Asp63 of the target is the residue to look at first: an acidic side chain on an exposed loop, with Val62 and Thr64 on either side and the basic Lys65 just beyond. The target is an acylphosphatase from Archaea, a small enzyme that hydrolyses acyl phosphates, and the chain shown may be one domain of it. The binder is a nanobody, numbered sequentially along the chain shown, not by an antibody scheme. Everything here, structures and binding outcomes alike, comes from computational prediction; nothing is measured.

The target's sequence: MPAVKITVHGIVQGVGYRALVAEIAKQFGIKGYIENMPDGSVEILAIGKKSKIEEFLKLINVDTKHGPQVHKIDSHAEEETDSYDTFEIS

The starting binder's sequence: QVQLVETGGGLVQAGGSLRLSCAASGSLSSGVLMGWFRQAPGKEREFVATIIIRRGKIYYADSVKGRFTISRDNGKNMVYLQMHSLKPEDTAIYYCAALTLDEDDSGPAFVYWGQGTQVTVSS

Predicted starting complex, target first:
């Protein structure tokens, strides 16, 4: 399965972002994980069809008044894997 | 709680136009995005278009760019999909979806789906 490592910058920790992303991933067939990073960013491993990962990247780029506000998304391809059978919050 | 109802589907000839509407009942004050997805027989549900509520940012699937336009009524809980230059490949059940957070934008996220409306494009 194709895999992409994603780093999300913004107001994204302590604001429900990991739960929001996990719900999107489950609804749209993305496997992998999401984890808060010490620098305030969020790391996501997204595993799925390439076209579904591209859709996922558009959906997680959210902006709310009192919750998550994504400022920047960086991503790069990772080695293909089948290591995850769901989407996990770490 | 949010309920979504799609209307405007039907049978149309190739090259024709349709306008789909999605009415949301309940509160969307915590809405993050609304959008359209479609599912053809024997295929996975696929992304068509979304609008991010706060900033109005719009995304389209490559297969519909230039032919479909998503819009939202200001101050109403309505989202639309204007479809032009329809092709037989656009034949699918079209679903409205809404991604929400709870009242203060900090609680759990929910995805709501409508029942779908059939679009059939004949050659």
């Amino acid at each position: 399965m194709p895999a992409v490592k994603i780093t999300v910058h913004g107001i994204v920790q302590g604001v429900g972002y990991r739960a929001l992303v996990a719900e999107i991933a489950k609804q749209f067939g993305i496997k992998g994980y999401i984890e808060n990073m010490p620098d305030g960013s969020v790391e996501i491993l997204a595993i799925g069809k390439k076209s579904k990962i591209e859709e996922f990247l558009k959906l997680i780029n959210v902006d709310t008044k009192h919750g998550p506000q994504v400022h920047k998304i960086d991503s790069h391809a990772e080695e293909e894997t089948d290591s995850y059978d769901t989407f996990e919050i770490s | 709680q949010v309920q979504l109802v799609e209307t405007g589907g039907g049978l149309v000839q190739a090259g024709g136009s349709l306008r789909l509407s999605c009415a949301a009942s309940g509160s969307l004050s915590s809405g993050v995005l609304m959008g359209w997805f479609r599912q053809a027989p024997g295929k996975e549900r696929e992304f068509v278009a979304t609008i991010i509520i706060r900033r109005g940012k719009i995304y389209y699937a490559d297969s519909v760019k230039g032919r479909f336009t998503i819009s939202r009524d200001n101050g109403k809980n309505m989202v639309y999909l204007q479809m032009h230059s329809l092709k037989p490949e656009d034949t699918a059940i079209y679903y409205c979806a809404a991604l929400t957070l709870d009242e203060d934008d900090s609680g759990p996220a929910f995805v709501y789906w409508g029942q779908g409306t059939q679009v059939t494009v004949s050659s």

In the starting model, two arginines in the binder's CDR2, Arg54 and Arg55, both form salt bridges with the target's Asp63. Nearby, the binder's Tyr59 lies against the target's Lys58 and hydrogen-bonds to its Asn61. The binder's CDR3 covers a greasier patch, where Leu99, Leu101 and Ala109 meet the target's helix residue Leu20. Framework residues complete the contact, with Glu44 pairing with the target's Lys49 and Phe47 resting on its Glu55.

Each design below edits the best design so far, called the reference. Pause after each edit and guess what follows.

The first edit is Leu101Gly, in CDR3. In the starting design, Leu101 packs against the target's Leu20 and Pro68. It is binding to the target that is assessed for the Leu101Gly variant; the variant is predicted to bind less strongly than the reference. The model is too uncertain to show what replaces the old contacts. Glycine has no side chain to cover a hydrophobic patch, which probably accounts for the loss. The reference stays as it is.

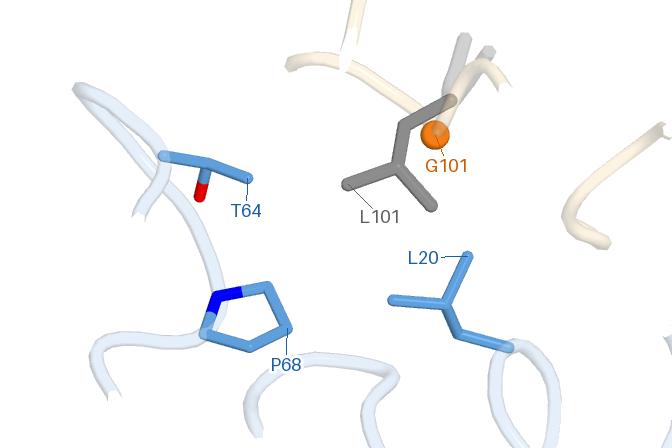
Leu101Gly in close-up, with the old side chain in gray, the new residue in orange and the target's Leu20, Thr64 and Pro68 in blue. Each close-up shows one of several predicted models, with close polar atoms joined by dashes; the description keeps to bonds found in a majority of the models.

The next edit is Tyr59Trp, in CDR2. Tyr59 packs on the target's Lys58 and hydrogen-bonds to its Asn61. Logged: Tyr59Trp. Predicted affinity for the target: worsened. Again the modelled pose is too unsure to read contacts from. Tryptophan is bulkier than tyrosine, and that extra size may fit poorly here. The edit is dropped.

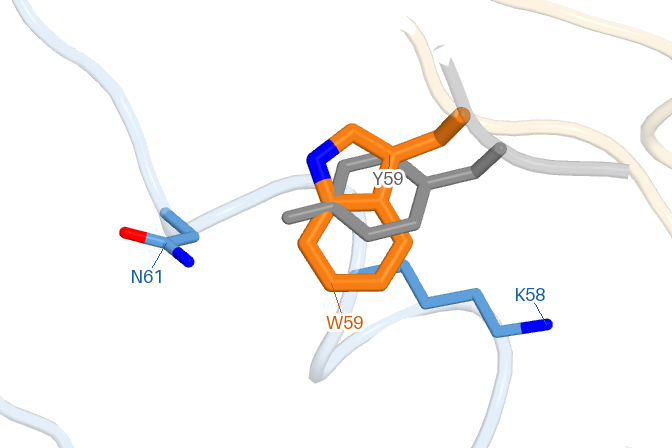
Tyr59Trp in close-up, with the target's Lys58 and Asn61.

Val111Tyr moves to the far end of CDR3, where Val111 packs on the target's helix residue Gln27. Against the target, the Val111Tyr form is predicted to perform worse than the reference. No reliable contacts can be given for the new residue. Tyrosine is much larger than valine, so crowding is a reasonable guess, though an unconfirmed one. The starting design remains the reference.

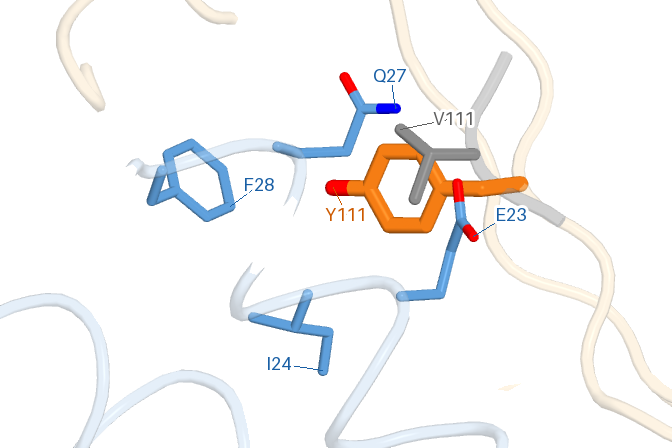
Val111Tyr in close-up, with the target's Glu23, Ile24, Gln27 and Phe28.

Position 59 returns with Tyr59Glu. The residue being replaced is the same tyrosine, resting on the target's Lys58 and hydrogen-bonded to Asn61. In the presence of Tyr59Glu, predicted binding to the target appears greatly enhanced. Glu59 still packs on Lys58, but the hydrogen bond to Asn61 is absent from this model. Elsewhere, the binder's Ile52 now packs on the target's Val62 and Glu103 on His66, while Asp105 lets go of His66. The likely reason is charge: an acidic side chain beside a basic lysine. This design becomes the reference.

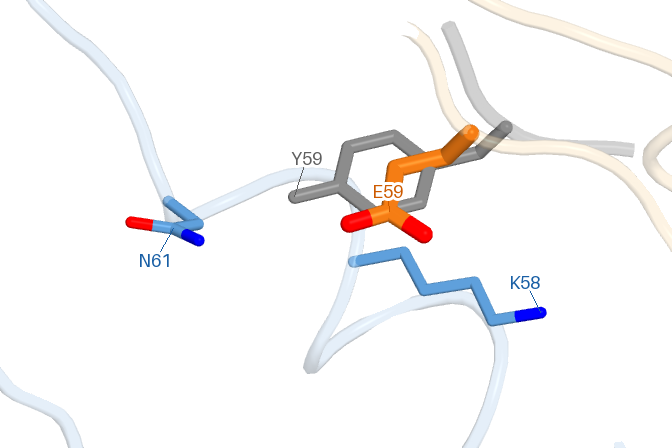
Tyr59Glu in close-up, with the target's Lys58 and Asn61.

Lys57Arg sits two residues earlier in CDR2. Lys57 makes only marginal contact with the target's Asn61. Against the target, the Lys57Arg variant is predicted to perform better than the reference. Arg57 packs on Asn61 and its side chain hydrogen-bonds to that residue's backbone. The binder's Phe47 also gains packing on Leu59, and Ser106 a hydrogen bond to the backbone of Gly14; Arg55 gives up its packing on Asp63 but keeps the salt bridge. Arginine keeps lysine's positive charge and offers more hydrogen-bonding groups, which probably helps. The edit is carried forward.

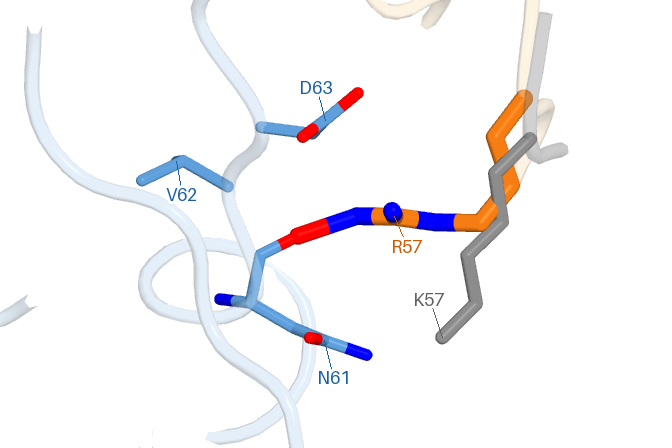
Lys57Arg in close-up, with the target's Asn61, Val62 and Asp63.

Val32Ile is a small change in CDR1. Val32 packs on the target's Val62 and Thr64. The binder is changed by Val32Ile. What follows for predicted binding is severe impairment. Ile32 keeps Thr64 and reaches Leu20, but loses Val62. The binder's Ile52 also comes away from Val62, and Glu103 from His66 and Gly67, while Arg57 gains a hydrogen bond to Asn61. Isoleucine is slightly larger than valine, so a tight fit may be disturbed, but the contacts do not explain so large a drop. Val32 stays.

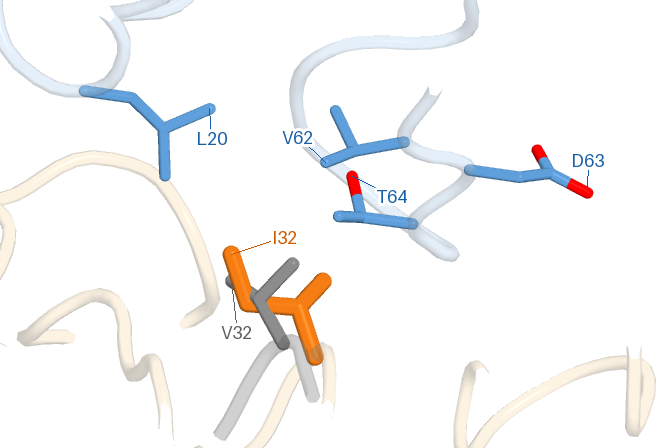
Val32Ile in close-up, with the target's Leu20, Val62, Asp63 and Thr64.

Arg55Val removes a charge from CDR2. In the reference, Arg55 holds a salt bridge with the target's Asp63. It is binding to the target that is assessed for the Arg55Val variant; the variant is predicted to bind about as strongly as the reference. Val55 packs on Asp63 without any ionic pairing. The salt bridge therefore seems to contribute little overall, perhaps because Arg54 also pairs with Asp63. With no gain, the edit is not kept.

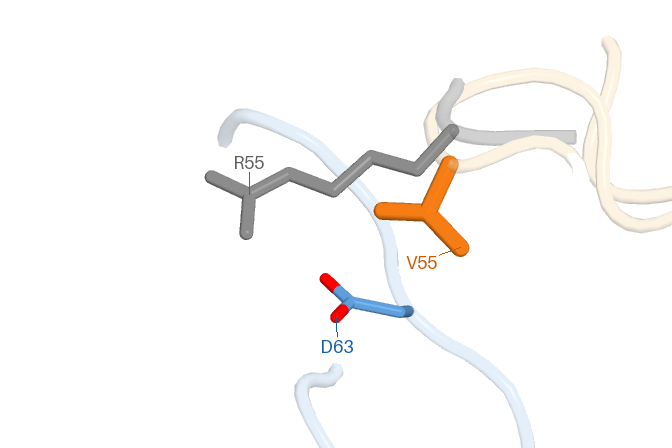
Arg55Val in close-up, with the target's Asp63.

Leu101Phe tests an aromatic ring in CDR3. Leu101 now packs on the target's Gly16 as well as Leu20 and Pro68. Logged: Leu101Phe. Predicted affinity for the target: worsened. Phe101 touches the same three residues. The binder's Glu103 even gains hydrogen bonds to the backbones of Lys65 and Gly67, though its packing on Gly67 goes, as do the contacts of Phe47 with Leu59 and Ile52 with Val62. Phenylalanine is larger than leucine, and accommodating it may be what disturbs these neighbors. Leu101 stays.

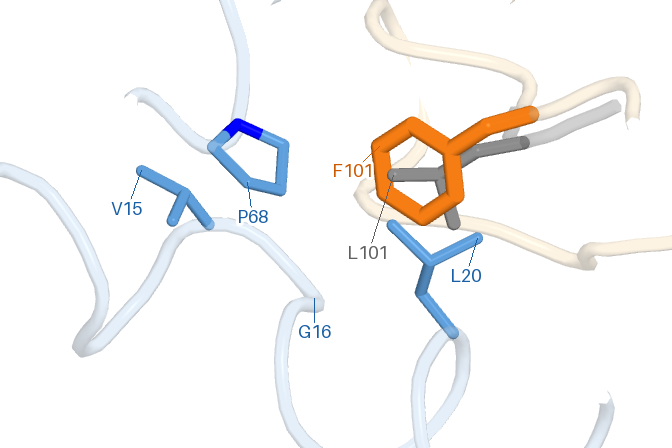
Leu101Phe in close-up, with the target's Val15, Gly16, Leu20 and Pro68.

Arg54Tyr replaces the other arginine that meets Asp63. Arg54 forms a salt bridge with that residue, hydrogen-bonds to the backbone of Thr64, and packs on Asp63, Thr64 and Lys65, all on the target. Against the target, the Arg54Tyr form is predicted to perform better than the reference. Tyr54 keeps the packing on all three residues but neither the salt bridge nor the hydrogen bond; Glu103 loses its packing on Gly67. A plausible reason is that tyrosine covers the loop without setting a positive charge beside the target's Lys65. Tyr54 enters the reference.

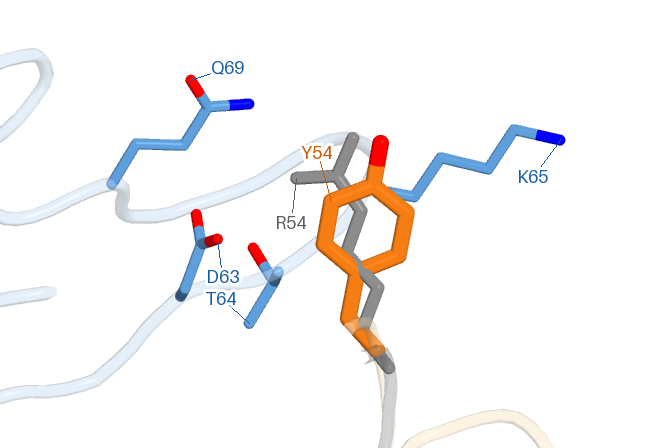
Arg54Tyr in close-up, with the target's Asp63, Thr64, Lys65 and Gln69.

Arg55Lys goes back to the neighboring position, keeping the charge but changing the side chain. Arg55 still forms its salt bridge with the target's Asp63. In the presence of Arg55Lys, predicted binding to the target appears essentially unaffected. Lys55 has only a marginal contact with Asp63, and the salt bridge is gone. As with valine, losing that bridge carries no clear predicted cost, even now that Arg54 is absent. The reference keeps Arg55.

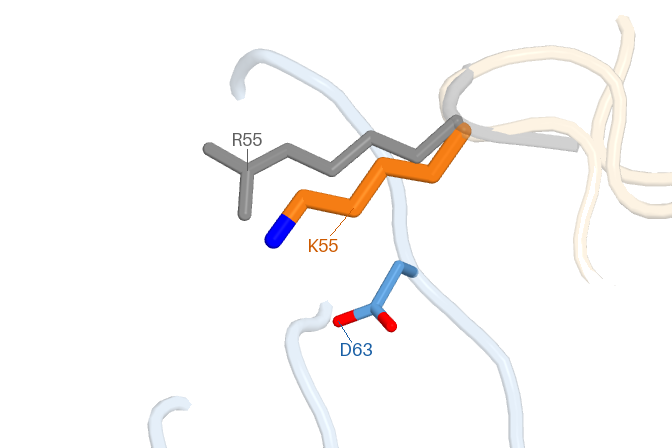
Arg55Lys in close-up, with the target's Asp63.

The next design combines three edits, Ile52Asn + Glu103Pro + Phe110His. In CDR2, Ile52 packs on the target's Val62 and Asp63; in CDR3, Glu103 packs on His66, and Phe110 makes slight contact with Glu23. Against the target, the Ile52Asn + Glu103Pro + Phe110His variant is predicted to perform better than the reference. Asn52 keeps Val62 and adds a side-chain hydrogen bond to the backbone of Asp63. Pro103 has no lasting contact, and His110 is as peripheral as Phe110 was. Val32 now also reaches Leu20, and Arg57 gains packing on Asp63 and a hydrogen bond to the backbone of Val62. Asparagine's polar side chain may help, but the three edits were never separated, so none can claim the gain. All three are carried forward.

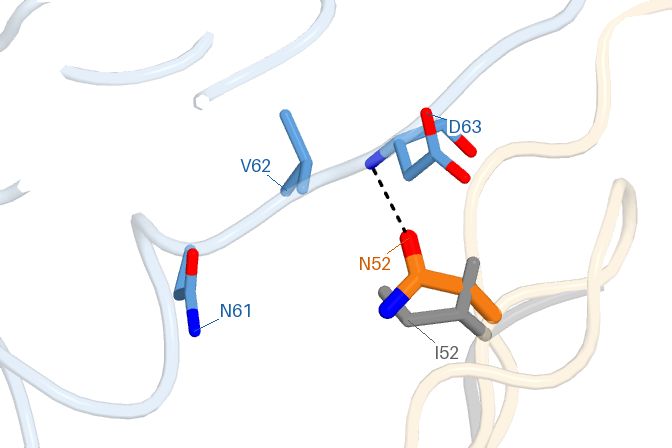
Ile52Asn in close-up, with the target's Asn61, Val62 and Asp63.

Another triple follows: Tyr54Glu + Leu101Tyr + Ala109Ile. Tyr54 packs on the target's Asp63, Thr64 and Lys65; Leu101 on Gly16, Leu20 and Pro68; Ala109 on Leu20 and Glu23. The binder is changed by Tyr54Glu + Leu101Tyr + Ala109Ile. What follows for predicted binding is severe impairment. Glu54 packs only on Lys65, with a hydrogen bond to its backbone. Tyr101 has no stable contact, whereas Ile109 adds Ala19 to its partners. Glutamate places a negative charge near Asp63, which may hurt, but the blame cannot be divided among the three. The reference is unchanged.

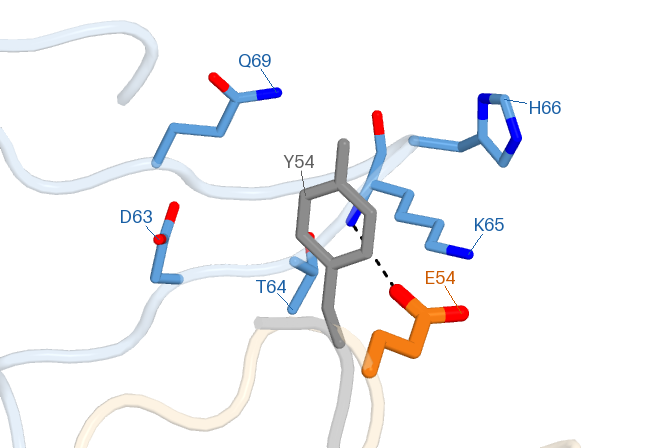
Tyr54Glu in close-up, with the target's Asp63, Thr64, Lys65, His66 and Gln69.

Arg57Ser is a single edit in CDR2. In the reference, Arg57 hydrogen-bonds to the backbones of the target's Asn61, Val62 and Val70 and to the side chain of Asn61, and packs on Asn61 and Asp63. It is binding to the target that is assessed for the Arg57Ser variant; the variant is predicted to bind less strongly than the reference. Ser57 keeps none of these contacts reliably, though the binder's Leu33 picks up Val62. Serine is short and uncharged, and probably cannot replace what arginine reaches. Arg57 stays.

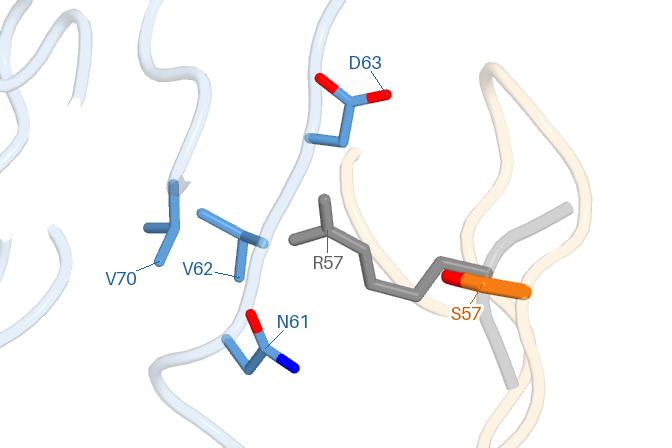
Arg57Ser in close-up, with the target's Asn61, Val62, Asp63 and Val70.

Tyr54Pro + Leu101His + Val111Leu changes one CDR2 and two CDR3 positions. Tyr54 covers the target's Asp63, Thr64 and Lys65, Leu101 covers Gly16, Leu20 and Pro68, and Val111 packs on Gln27. Logged: Tyr54Pro + Leu101His + Val111Leu. Predicted affinity for the target: much worsened. Pro54 loses Asp63. His101 loses Pro68 but hydrogen-bonds to the backbone of Gly16, and Leu111 still packs on Gln27. Proline lacks tyrosine's aromatic ring and histidine is more polar than leucine; either could matter, and the design cannot say which. It is set aside.

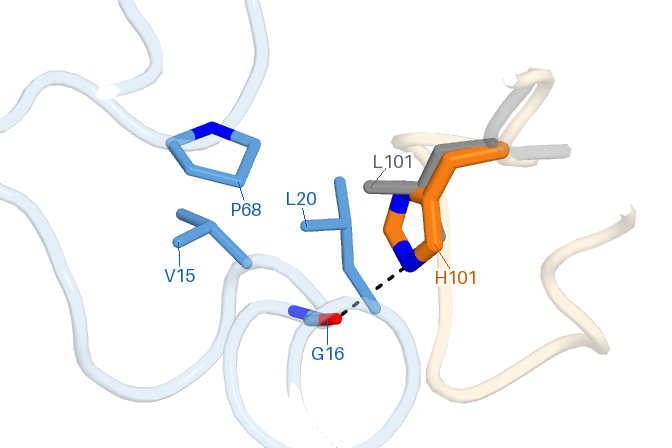
Leu101His in close-up, with the target's Val15, Gly16, Leu20 and Pro68.

Pro108Thr lies in CDR3, where Pro108 packs on the target's Ala19. Against the target, the Pro108Thr form is predicted to perform on a par with the reference. Thr108 has no steady contact with the target, and Arg57 loses its packing on Asp63. The contact with Ala19 is small and apparently dispensable. The reference keeps its proline.

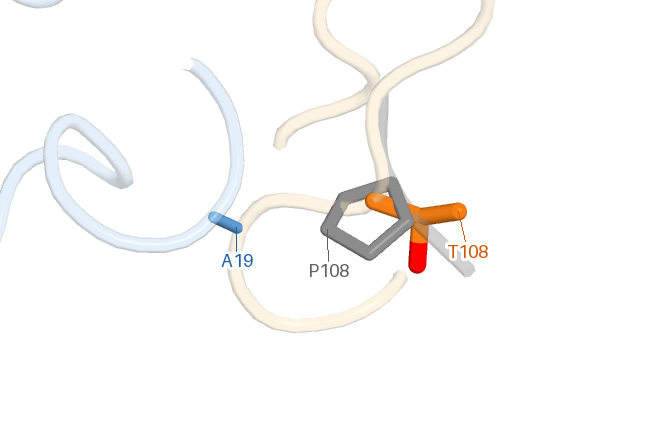
Pro108Thr in close-up, with the target's Ala19.

Tyr54Arg restores the starting residue at position 54, now among different neighbors. Tyr54 packs on the target's Asp63, Thr64 and Lys65. In the presence of Tyr54Arg, predicted binding to the target appears greatly diminished. Arg54 packs only on Lys65, and its original salt bridge with Asp63 does not return. Arg57 also loses its hydrogen bonds to the backbones of Val62 and Val70, although Asp105 gains contacts with Gly14 and Gly16. Two positive charges side by side, Arg54 and Lys65, are a likely part of the problem. Tyr54 remains.

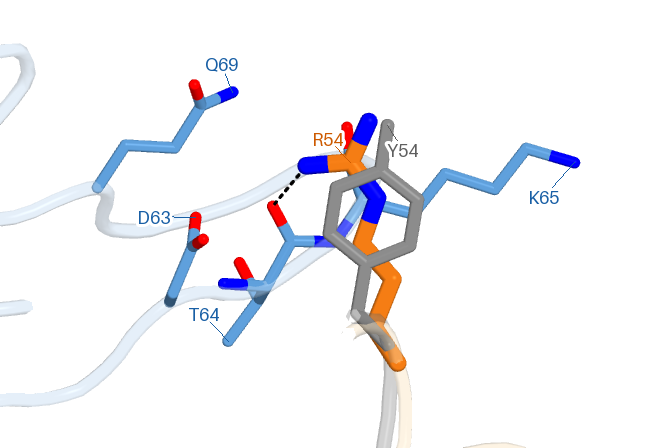
Tyr54Arg in close-up, with the target's Asp63, Thr64, Lys65 and Gln69.

The best design overall is therefore the reference that took in Ile52Asn + Glu103Pro + Phe110His, on top of Tyr59Glu, Lys57Arg and Arg54Tyr. It is predicted to bind far more strongly than the starting design.

The final binder's sequence: QVQLVETGGGLVQAGGSLRLSCAASGSLSSGVLMGWFRQAPGKEREFVATINIYRGRIEYADSVKGRFTISRDNGKNMVYLQMHSLKPEDTAIYYCAALTLDPDDSGPAHVYWGQGTQVTVSS

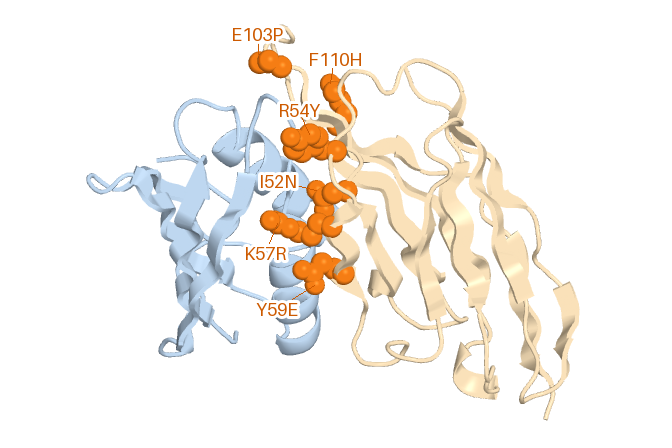
The whole final complex, with the target in pale blue, the binder in pale orange and the side chains that differ from the start as orange spheres.

What does this target want from a binder? The predictions favor matching each part of the site with its own chemistry. Beside the target's Lys58, position 59 does best with an acidic glutamate; tyrosine is weaker and tryptophan weaker still. Around Asn61 and Val62, position 57 favors arginine, whose long side chain can hydrogen-bond to the loop's backbone; lysine and serine both fare worse.

Over Asp63, Thr64 and Lys65, position 54 favors tyrosine. Arginine is poorer in both settings tried, despite the acidic Asp63, so an obvious salt bridge is not always the best choice. Glutamate and proline there appear only in poor combinations, which makes the case against them suggestive at most. Position 55 is tolerant: arginine, lysine and valine are predicted to be about equal.

On the hydrophobic side, near Leu20 and Pro68, position 101 favors leucine over glycine or phenylalanine, with tyrosine and histidine seen only in mixed designs that fail to improve. Position 32 favors valine, and even isoleucine is predicted to be costly. Position 111 favors valine over tyrosine, while leucine there remains unresolved. Position 108 can apparently change without harm.

Asn52, Pro103 and His110 are best kept as a set until each is tested alone. What to avoid, on these predictions, is extra bulk at positions 32, 101 and 111, a positive charge at 54, and a short side chain at 57.